Biochemist: The target is UDP-N-acetylglucosamine kinase from unclassified Candidatus Saccharibacteria.

Target sequence: MRTTEIIGLAGTNGSGKDTLGDLRHELQGSRKVSLSDILRTEATRRDQTHERENLRAISTEWGRQMGAGALSLMTLREHWETNGIEYGLSIVSVRRPDEARAIQEQGGTVIWIDAPREVRYQRVQAGARDRIDDQVTYEQFLAQEYIEMYPETDDPFAVNMAGVRDISDIHLVNNFGSKDEYEDFLVKNFKLPELRRK

Starting nanobody, numbered sequentially: QVQLVESGGGLVQAGGSLRLSCAASGFTSGIFFMAWYRQAPGKEREWVAAISVKFDSTKYADSVKGRFTISRDNAKNTVYLQMNSLKPEDTAVYYCYVFSRRSYWGQGTQVTVSA

The predicted pose of the binder on its target:
């Protein structure tokens, strides 16, 4: 007999917010589903490009039908339908408050992960090093983050990461000396199976 | 405090019917699904039926399809299992189950089906 756990993962860019979802997938066989990938997959199904306008149009259409938490609801329905009784689920790229609320209303836990700004910038730059046109300055990094954290609109369909942070069930700060230390913390804190390193 | 209170078990002859109910209370988090499991003596606990709360969608184990119906009363957070055409093989302790952040189990109710 198996039980499912449902988590939503949100947080600042470069914080290591996906790591718990990756560990659950590796150690427990849980599904990891990105909400942003759902829009791209639907655009492809419609024979549309992944341009912002096309993805926004899909998001708005589904939001009008199901509310601003549409992507989370669709993911939860699919999870139930695909025998989700036996497997866990990690929903990543939670960026709108109603996406987080939909997870919570279905018995999920939303976790907000953060890290110091300078550490996060260094991680983002290290990941972009092999793609020179993706490099940003520290000032650009902070400006881009501010727009996502504090939208200037009341649009319920807009990205609003501070709104997600404020309603999250668990707040974590990834301020560990290494990825291994962070992973060991997550394994212990969330009672995951033993992590074996080579 | 979370409570799951089961009722409706008993002794019945083969071919008969019983209706189990489970009143769920004390949940402060959302409920993903509610279910019934059963355990016969000397066997492992097995899933019988489940219902999603949001999607009002049901699932059944093959051994009970067409004979058992799971349903719920949204206003009361109560789940039911209507058991028809009962067989001696259905004899077991039946457990209410709720998933909300973690698993919650009822105390169980005995169902005995005599030949």
């Amino acid at each position: 007999m198996r039980t499912t756990e449902i988590i939503g993962l949100a947080g600042t860019n470069g914080s290591g917010k996906d790591t718990l979802g990756d560990l659950r997938h590796e150690l427990q066989g849980s599904r990891k589903v990105s909400l942003s990938d759902i829009l791209r997959t639907e655009a492809t199904r419609r024979d549309q490009t992944h341009e912002r306008e096309n993805l926004r149009a899909i998001s708005t259409e589904w939001g009008r039908q199901m509310g601003a938490g549409a992507l989370s609801l669709m993911t939860l329905r699919e999870h139930w339908e695909t025998n989700g009784i036996e497997y866990g689920l990690s929903i990543v790229s939670v960026r709108r408050p109603d996406e987080a609320r939909a997870i919570q209303e279905q018995g999920g836990t939303v976790i907000w992960i953060d890290a110091p700004r300078e550490v996060r910038y260094q991680r983002v730059q290290a990941g972009a090093r092999d793609r020179i046109d993706d490099q940003v300055t520290y000032e650009q990094f902070l400006a881009q983050e501010y727009i996502e954290m504090y939208p200037e609109t009341d649009d319920p369909f807009a990205v609003n990461m501070a709104g997600v942070r404020d309603i999250s069930d668990i707040h974590l700060v990834n301020n560990f000396g290494s990825k291994d230390e962070y992973e060991d913390f997550l394994v212990k804190n969330f009672k995951l199976p033993e992590l074996r390193r080579k | 405090q979370v409570q799951l209170v089961e009722s409706g078990g008993g002794l019945v002859q083969a071919g008969g019917s019983l209706r189990l109910s489970c009143a769920a209370s004390g949940f402060t988090s959302g409920i993903f699904f509610m279910a019934w499991y059963r355990q016969a003596p000397g066997k492992e606990r097995e899933w019988v039926a489940a219902i999603s709360v949001k999607f009002d969608s049901t699932k059944y184990a093959d051994s009970v399809k067409g004979r058992f119906t799971i349903s719920r009363d949204n206003a009361k957070n109560t789940v039911y299992l209507q058991m028809n055409s009962l067989k001696p093989e259905d004899t077991a302790v039946y457990y209410c189950y709720v998933f909300s952040r973690r698993s919650y189990w009822g105390q169980g109710t005995q169902v005995t089906v005599s030949a």

Structural biologist: All structures and binding effects here come from computation rather than measurement.

Biochemist: True or false: with glycine in place of the nanobody's Ser57, predicted binding is weaker than for the starting design, our first baseline.

Structural biologist: False; it is roughly equal. Ser57, in CDR2, hydrogen-bonds to and rests against the target's Trp80, which glycine hardly reaches. Those contacts appear dispensable, but the baseline stays.

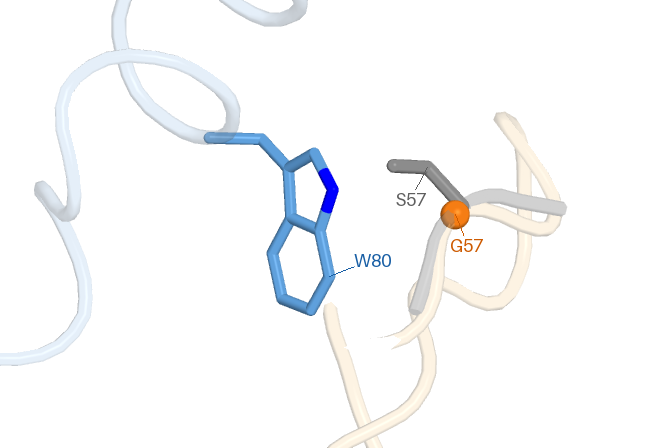
Glycine in place of Ser57 near Trp80, with the old side chain gray, the new residue orange and target residues blue. Dashes in these pictures mark polar contacts in a single prediction; only those that persist from model to model count as bonds in the text.

Biochemist: Does isoleucine in place of Phe55 enhance predicted affinity?

Structural biologist: No, it is greatly diminished. This CDR2 ring lies against Leu76 and Arg77 on a target helix, and the mutant has no reliable pose. Isoleucine is also hydrophobic, so the ring's flat shape or reach may matter.

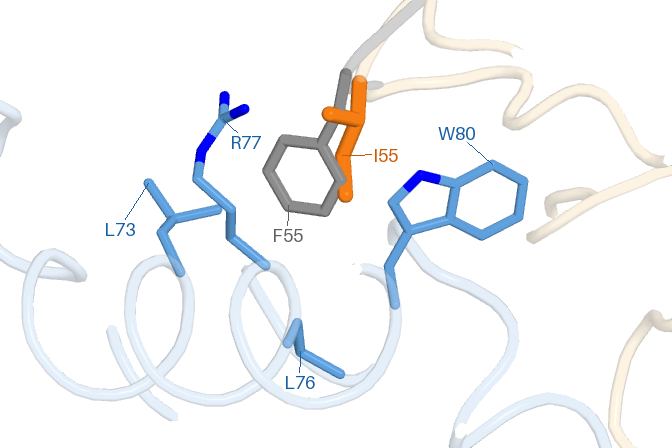
Isoleucine in place of Phe55, with the target's Leu73, Leu76, Arg77 and Trp80.

Biochemist: Would aspartate in place of Ser100 make the binder better?

Structural biologist: Probably not; it looks far worse. Ser100, in CDR3, only grazes the target's Gly107, yet the mutant cannot be placed with confidence. That marginal contact doesn't explain the loss.

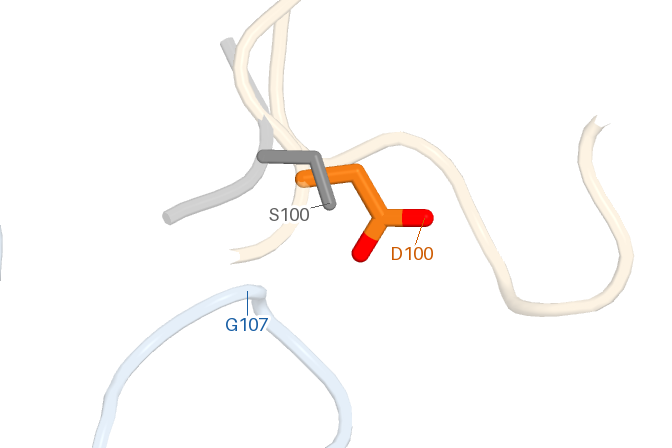
Aspartate in place of Ser100, near the target's Gly107.

Biochemist: Assess whether asparagine in place of Lys54 damages binding.

Structural biologist: It doesn't; predicted binding improves. The CDR2 lysine simply leans on the target's Gln106, while asparagine keeps that contact and adds a hydrogen bond. A short amide seems well matched to the glutamine's own amide. This mutant becomes the baseline.

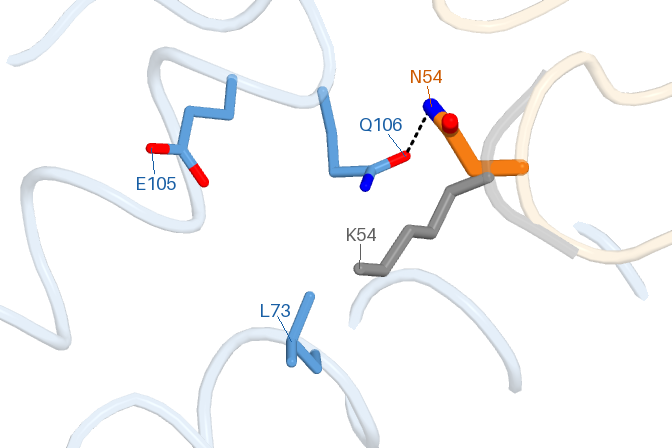
Asparagine in place of Lys54, with the target's Leu73, Glu105 and Gln106.

Biochemist: True or false: tyrosine in place of Ile51 weakens predicted binding relative to this new baseline.

Structural biologist: True, it weakens it. Either residue at this CDR2 position merely brushes the target's Trp80, so the contacts offer no explanation. The larger ring might disturb the nanobody's own packing.

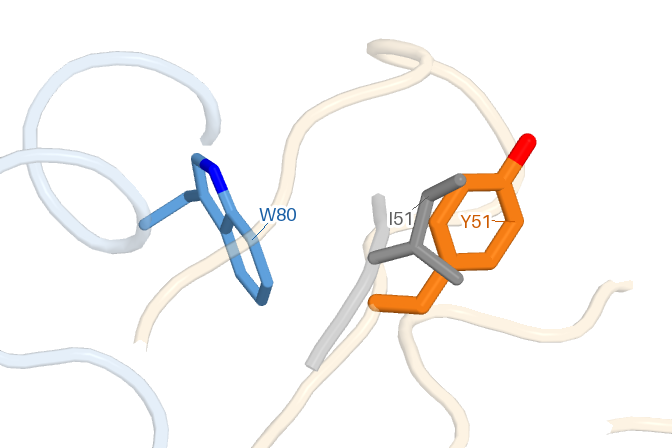
Tyrosine in place of Ile51, near the target's Trp80.

Biochemist: Does glycine in place of Phe55 raise predicted affinity?

Structural biologist: No, it falls sharply, and no dependable pose emerges. In this baseline the ring covers the target's Leu76, Arg77 and Trp80, and glycine has no side chain to do so. Together with the isoleucine result, this suggests a need for a broad aromatic surface.

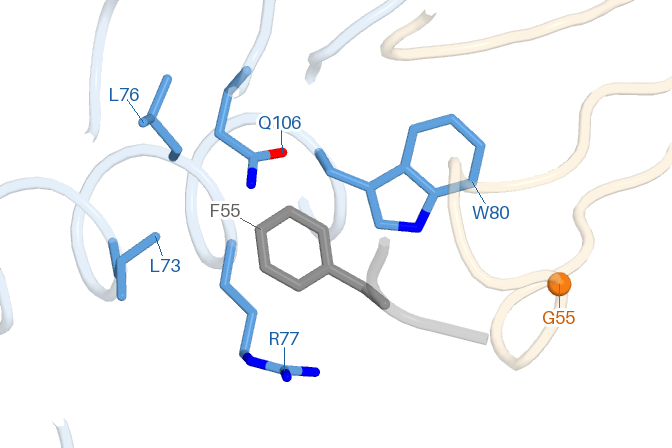
Glycine in place of Phe55, overlaid on the earlier design's pose, with the target's Leu73, Leu76, Arg77, Trp80 and Gln106.

Biochemist: Would leucine in place of Asn54 improve the binder?

Structural biologist: Probably not; it looks much worse, with the binding mode left uncertain. Leucine is close to asparagine in size but cannot make its hydrogen bond to the target's Gln106. Lysine manages without that bond, so the larger problem may be a branched, nonpolar group in a polar spot.

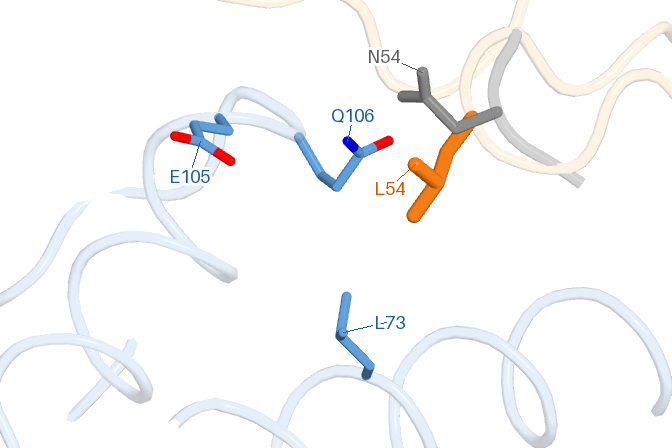
Leucine in place of Asn54, with the target's Leu73, Glu105 and Gln106.

Biochemist: Assess whether leucine in place of Phe33 harms binding.

Structural biologist: It does; predicted binding suffers. Phe33, in CDR1, spans the target's helical Trp80 and Ile85 in the following loop. Leucine keeps only Trp80, so it is probably too small to bridge this hydrophobic patch.

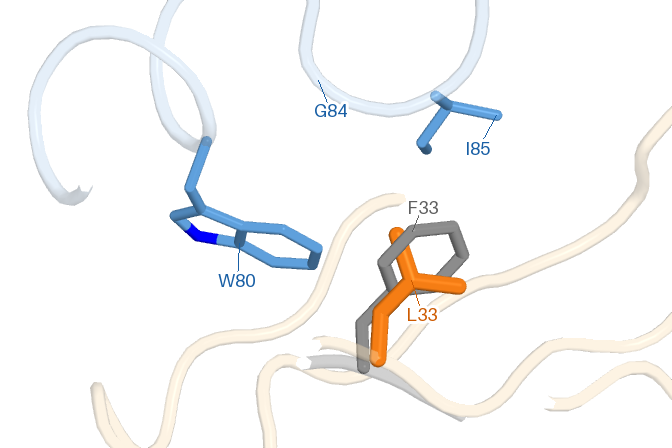
Leucine in place of Phe33, with the target's Trp80, Gly84 and Ile85.

Biochemist: True or false: with glutamine in place of Phe99, the nanobody is predicted to bind less tightly.

Structural biologist: False; it is predicted to bind far more tightly. This CDR3 phenylalanine sits against the target's Thr4, Glu5 and Ile6. Glutamine gives up Ile6, keeps the others and hydrogen-bonds to Thr4, so an amide apparently suits this polar stretch better. The nanobody's Phe32 also gains contact with the target's Leu76 and a backbone hydrogen bond with Gln106. The baseline now carries both Asn54 and Gln99.

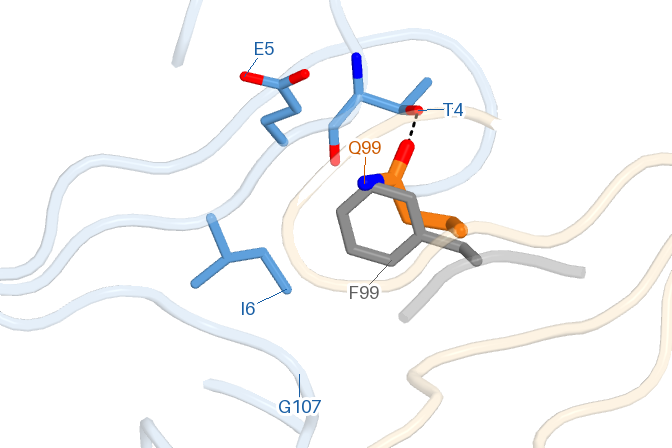
Glutamine in place of Phe99, with the target's Thr4, Glu5, Ile6 and Gly107.

Biochemist: Does tyrosine in place of Phe32 enhance predicted affinity?

Structural biologist: No, it is comparable. Either ring at this CDR1 position nestles among the target's Ile6, Leu76, His79, Trp80 and Gln106, keeping the backbone bond to Gln106. Tyrosine adds hydrogen bonds to the backbone of Leu76 and Trp80, but these may only repay the cost of taking its hydroxyl out of water. Phe32 stays.

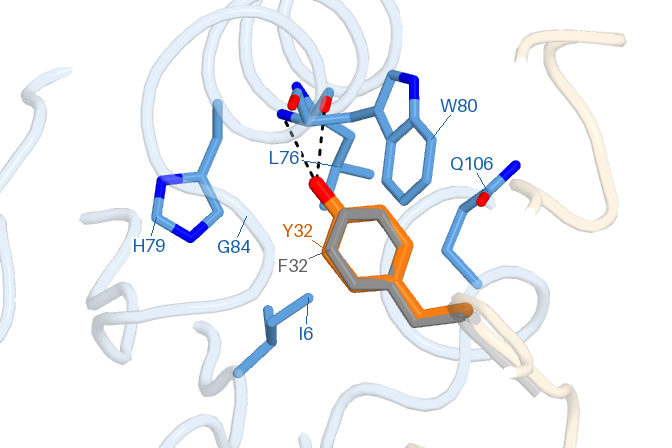
Tyrosine in place of Phe32, with the target's Ile6, Leu76, His79, Trp80, Gly84 and Gln106.

Biochemist: Would asparagine in place of Ser52 make a better binder?

Structural biologist: Probably not; it looks unchanged. Both residues touch the target's Trp80 from CDR2. Asparagine gains a hydrogen bond to the target's Gln106, but the nanobody's Asn54 loses its own, and Phe32 trades the target's Leu76 for Gly84. The exchanges seem to cancel, and Ser52 stays.

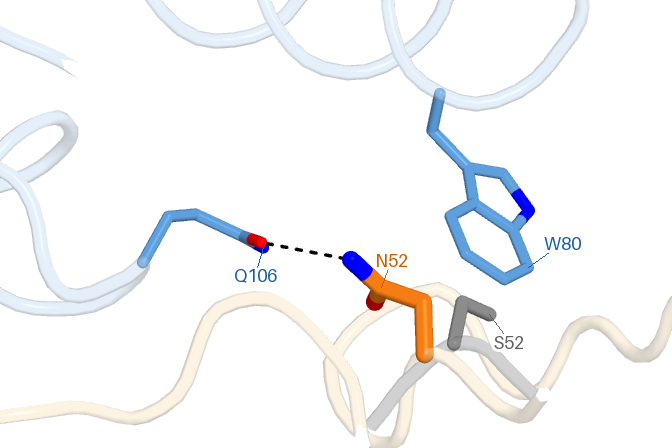
Asparagine in place of Ser52, with the target's Trp80 and Gln106.

Biochemist: Assess whether aspartate in place of Ser52 damages binding.

Structural biologist: It does; predicted binding suffers badly, and no trustworthy pose remains. Serine and asparagine both fit against the target's Trp80. Aspartate is about the size of asparagine, so the likely trouble is burying a negative charge beside that ring.

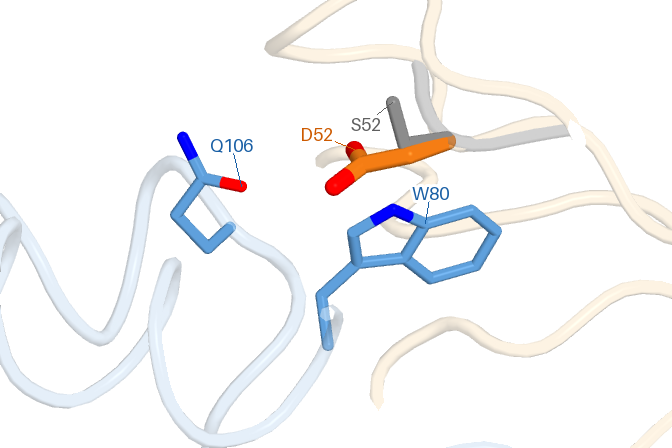
Aspartate in place of Ser52, overlaid on the earlier design's pose, with the target's Trp80 and Gln106.

Biochemist: True or false: tyrosine in place of Lys59 loosens predicted binding.

Structural biologist: True, and by a wide margin, with no convincing placement on the target. Lys59, in CDR2, lies along the target's Trp80 and Glu81 and hydrogen-bonds to the Trp80 backbone. A rigid, neutral ring probably cannot stand in for that flexible chain and its charged tip.

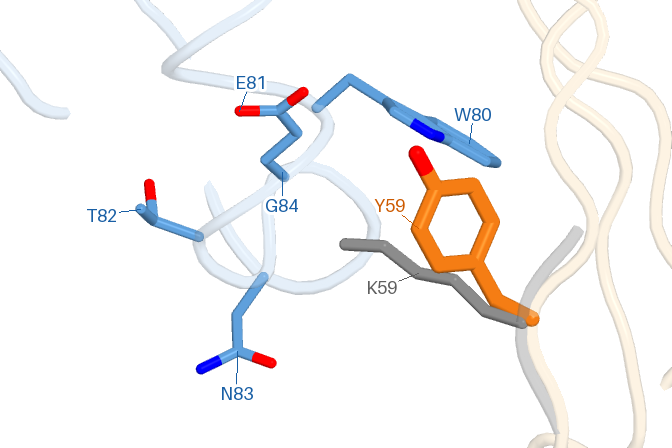
Tyrosine in place of Lys59, overlaid on the earlier design's pose, with the target's Trp80, Glu81, Thr82, Asn83 and Gly84.

Biochemist: On the current baseline, does glycine in place of Ser57 enhance predicted affinity?

Structural biologist: No, it is again comparable. The hydrogen bond and close contact with the target's Trp80 disappear, and the nanobody's Phe32 slips off the target's Leu76. Neither loss seems costly, though nothing is gained, so Ser57 remains.

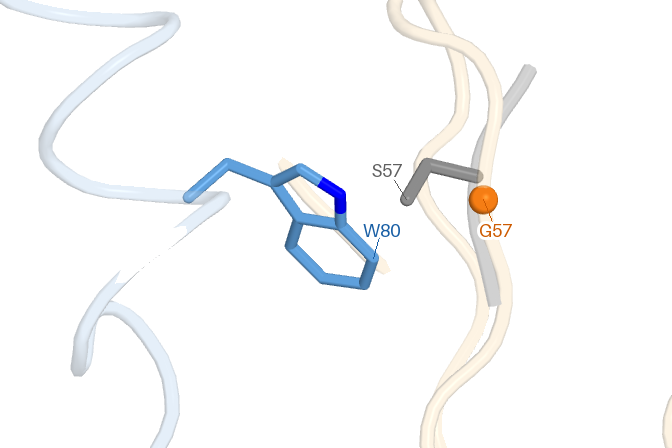
Glycine in place of Ser57, beside the target's Trp80.

Biochemist: Would glutamate in place of Lys59 improve the binder?

Structural biologist: Probably not; it looks far worse and yields no credible pose. Glutamate cannot donate lysine's hydrogen bond to the target's Trp80 backbone, and it would put a negative charge near the target's Glu81. Since neutral tyrosine also fares badly, losing the amine may matter as much as any repulsion.

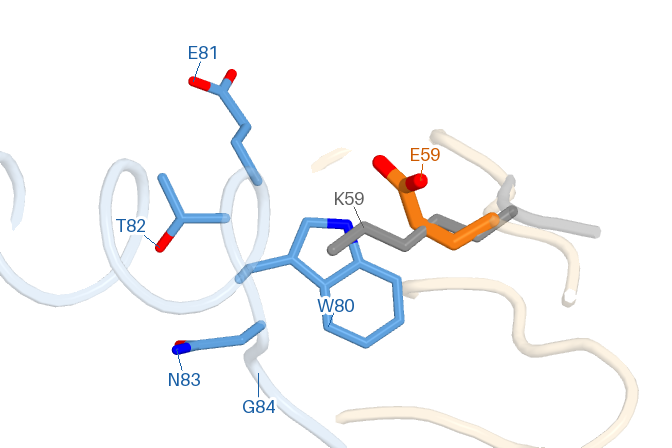
Glutamate in place of Lys59, with the target's Trp80, Glu81, Thr82, Asn83 and Gly84.

Biochemist: Which design is best overall?

Structural biologist: The one with asparagine in place of Lys54 and glutamine in place of Phe99. It is predicted to bind far better than the start, with a confidently modelled interface.

Final sequence: QVQLVESGGGLVQAGGSLRLSCAASGFTSGIFFMAWYRQAPGKEREWVAAISVNFDSTKYADSVKGRFTISRDNAKNTVYLQMNSLKPEDTAVYYCYVQSRRSYWGQGTQVTVSA

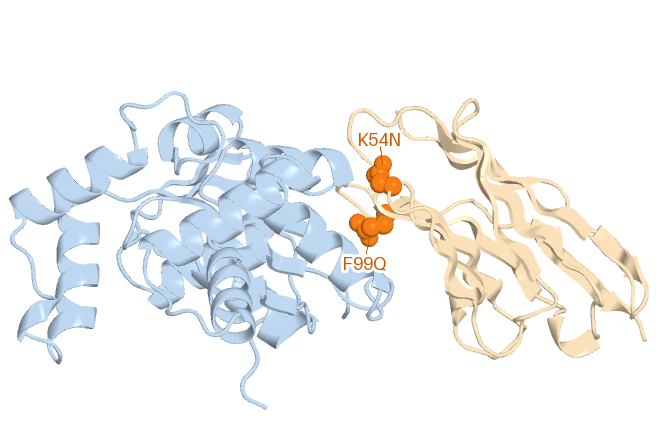
The final complex, with the target pale blue, the nanobody pale orange and the side chains that differ from the start as orange spheres.

Biochemist: What does this target want from a binder?

Structural biologist: The predictions favor aromatic rings around the target's Trp80: phenylalanine or tyrosine at nanobody position 32, phenylalanine at 33 reaching Ile85, and phenylalanine at 55 over Leu76 and Arg77. They favor amides facing polar target residues, with Asn54 at Gln106 and Gln99 at Thr4, and they favor Lys59 at the Trp80 backbone. Position 52 accepts neutral serine or asparagine, and 57 accepts serine or glycine. The nanobody's Arg101 forms a salt bridge with the target's Asp169, though no mutant tests its worth.

The predictions argue against acidic side chains at 52, 59 and 100, smaller nonaromatic residues at 33 and 55, leucine at 54, and tyrosine at 51 or 59.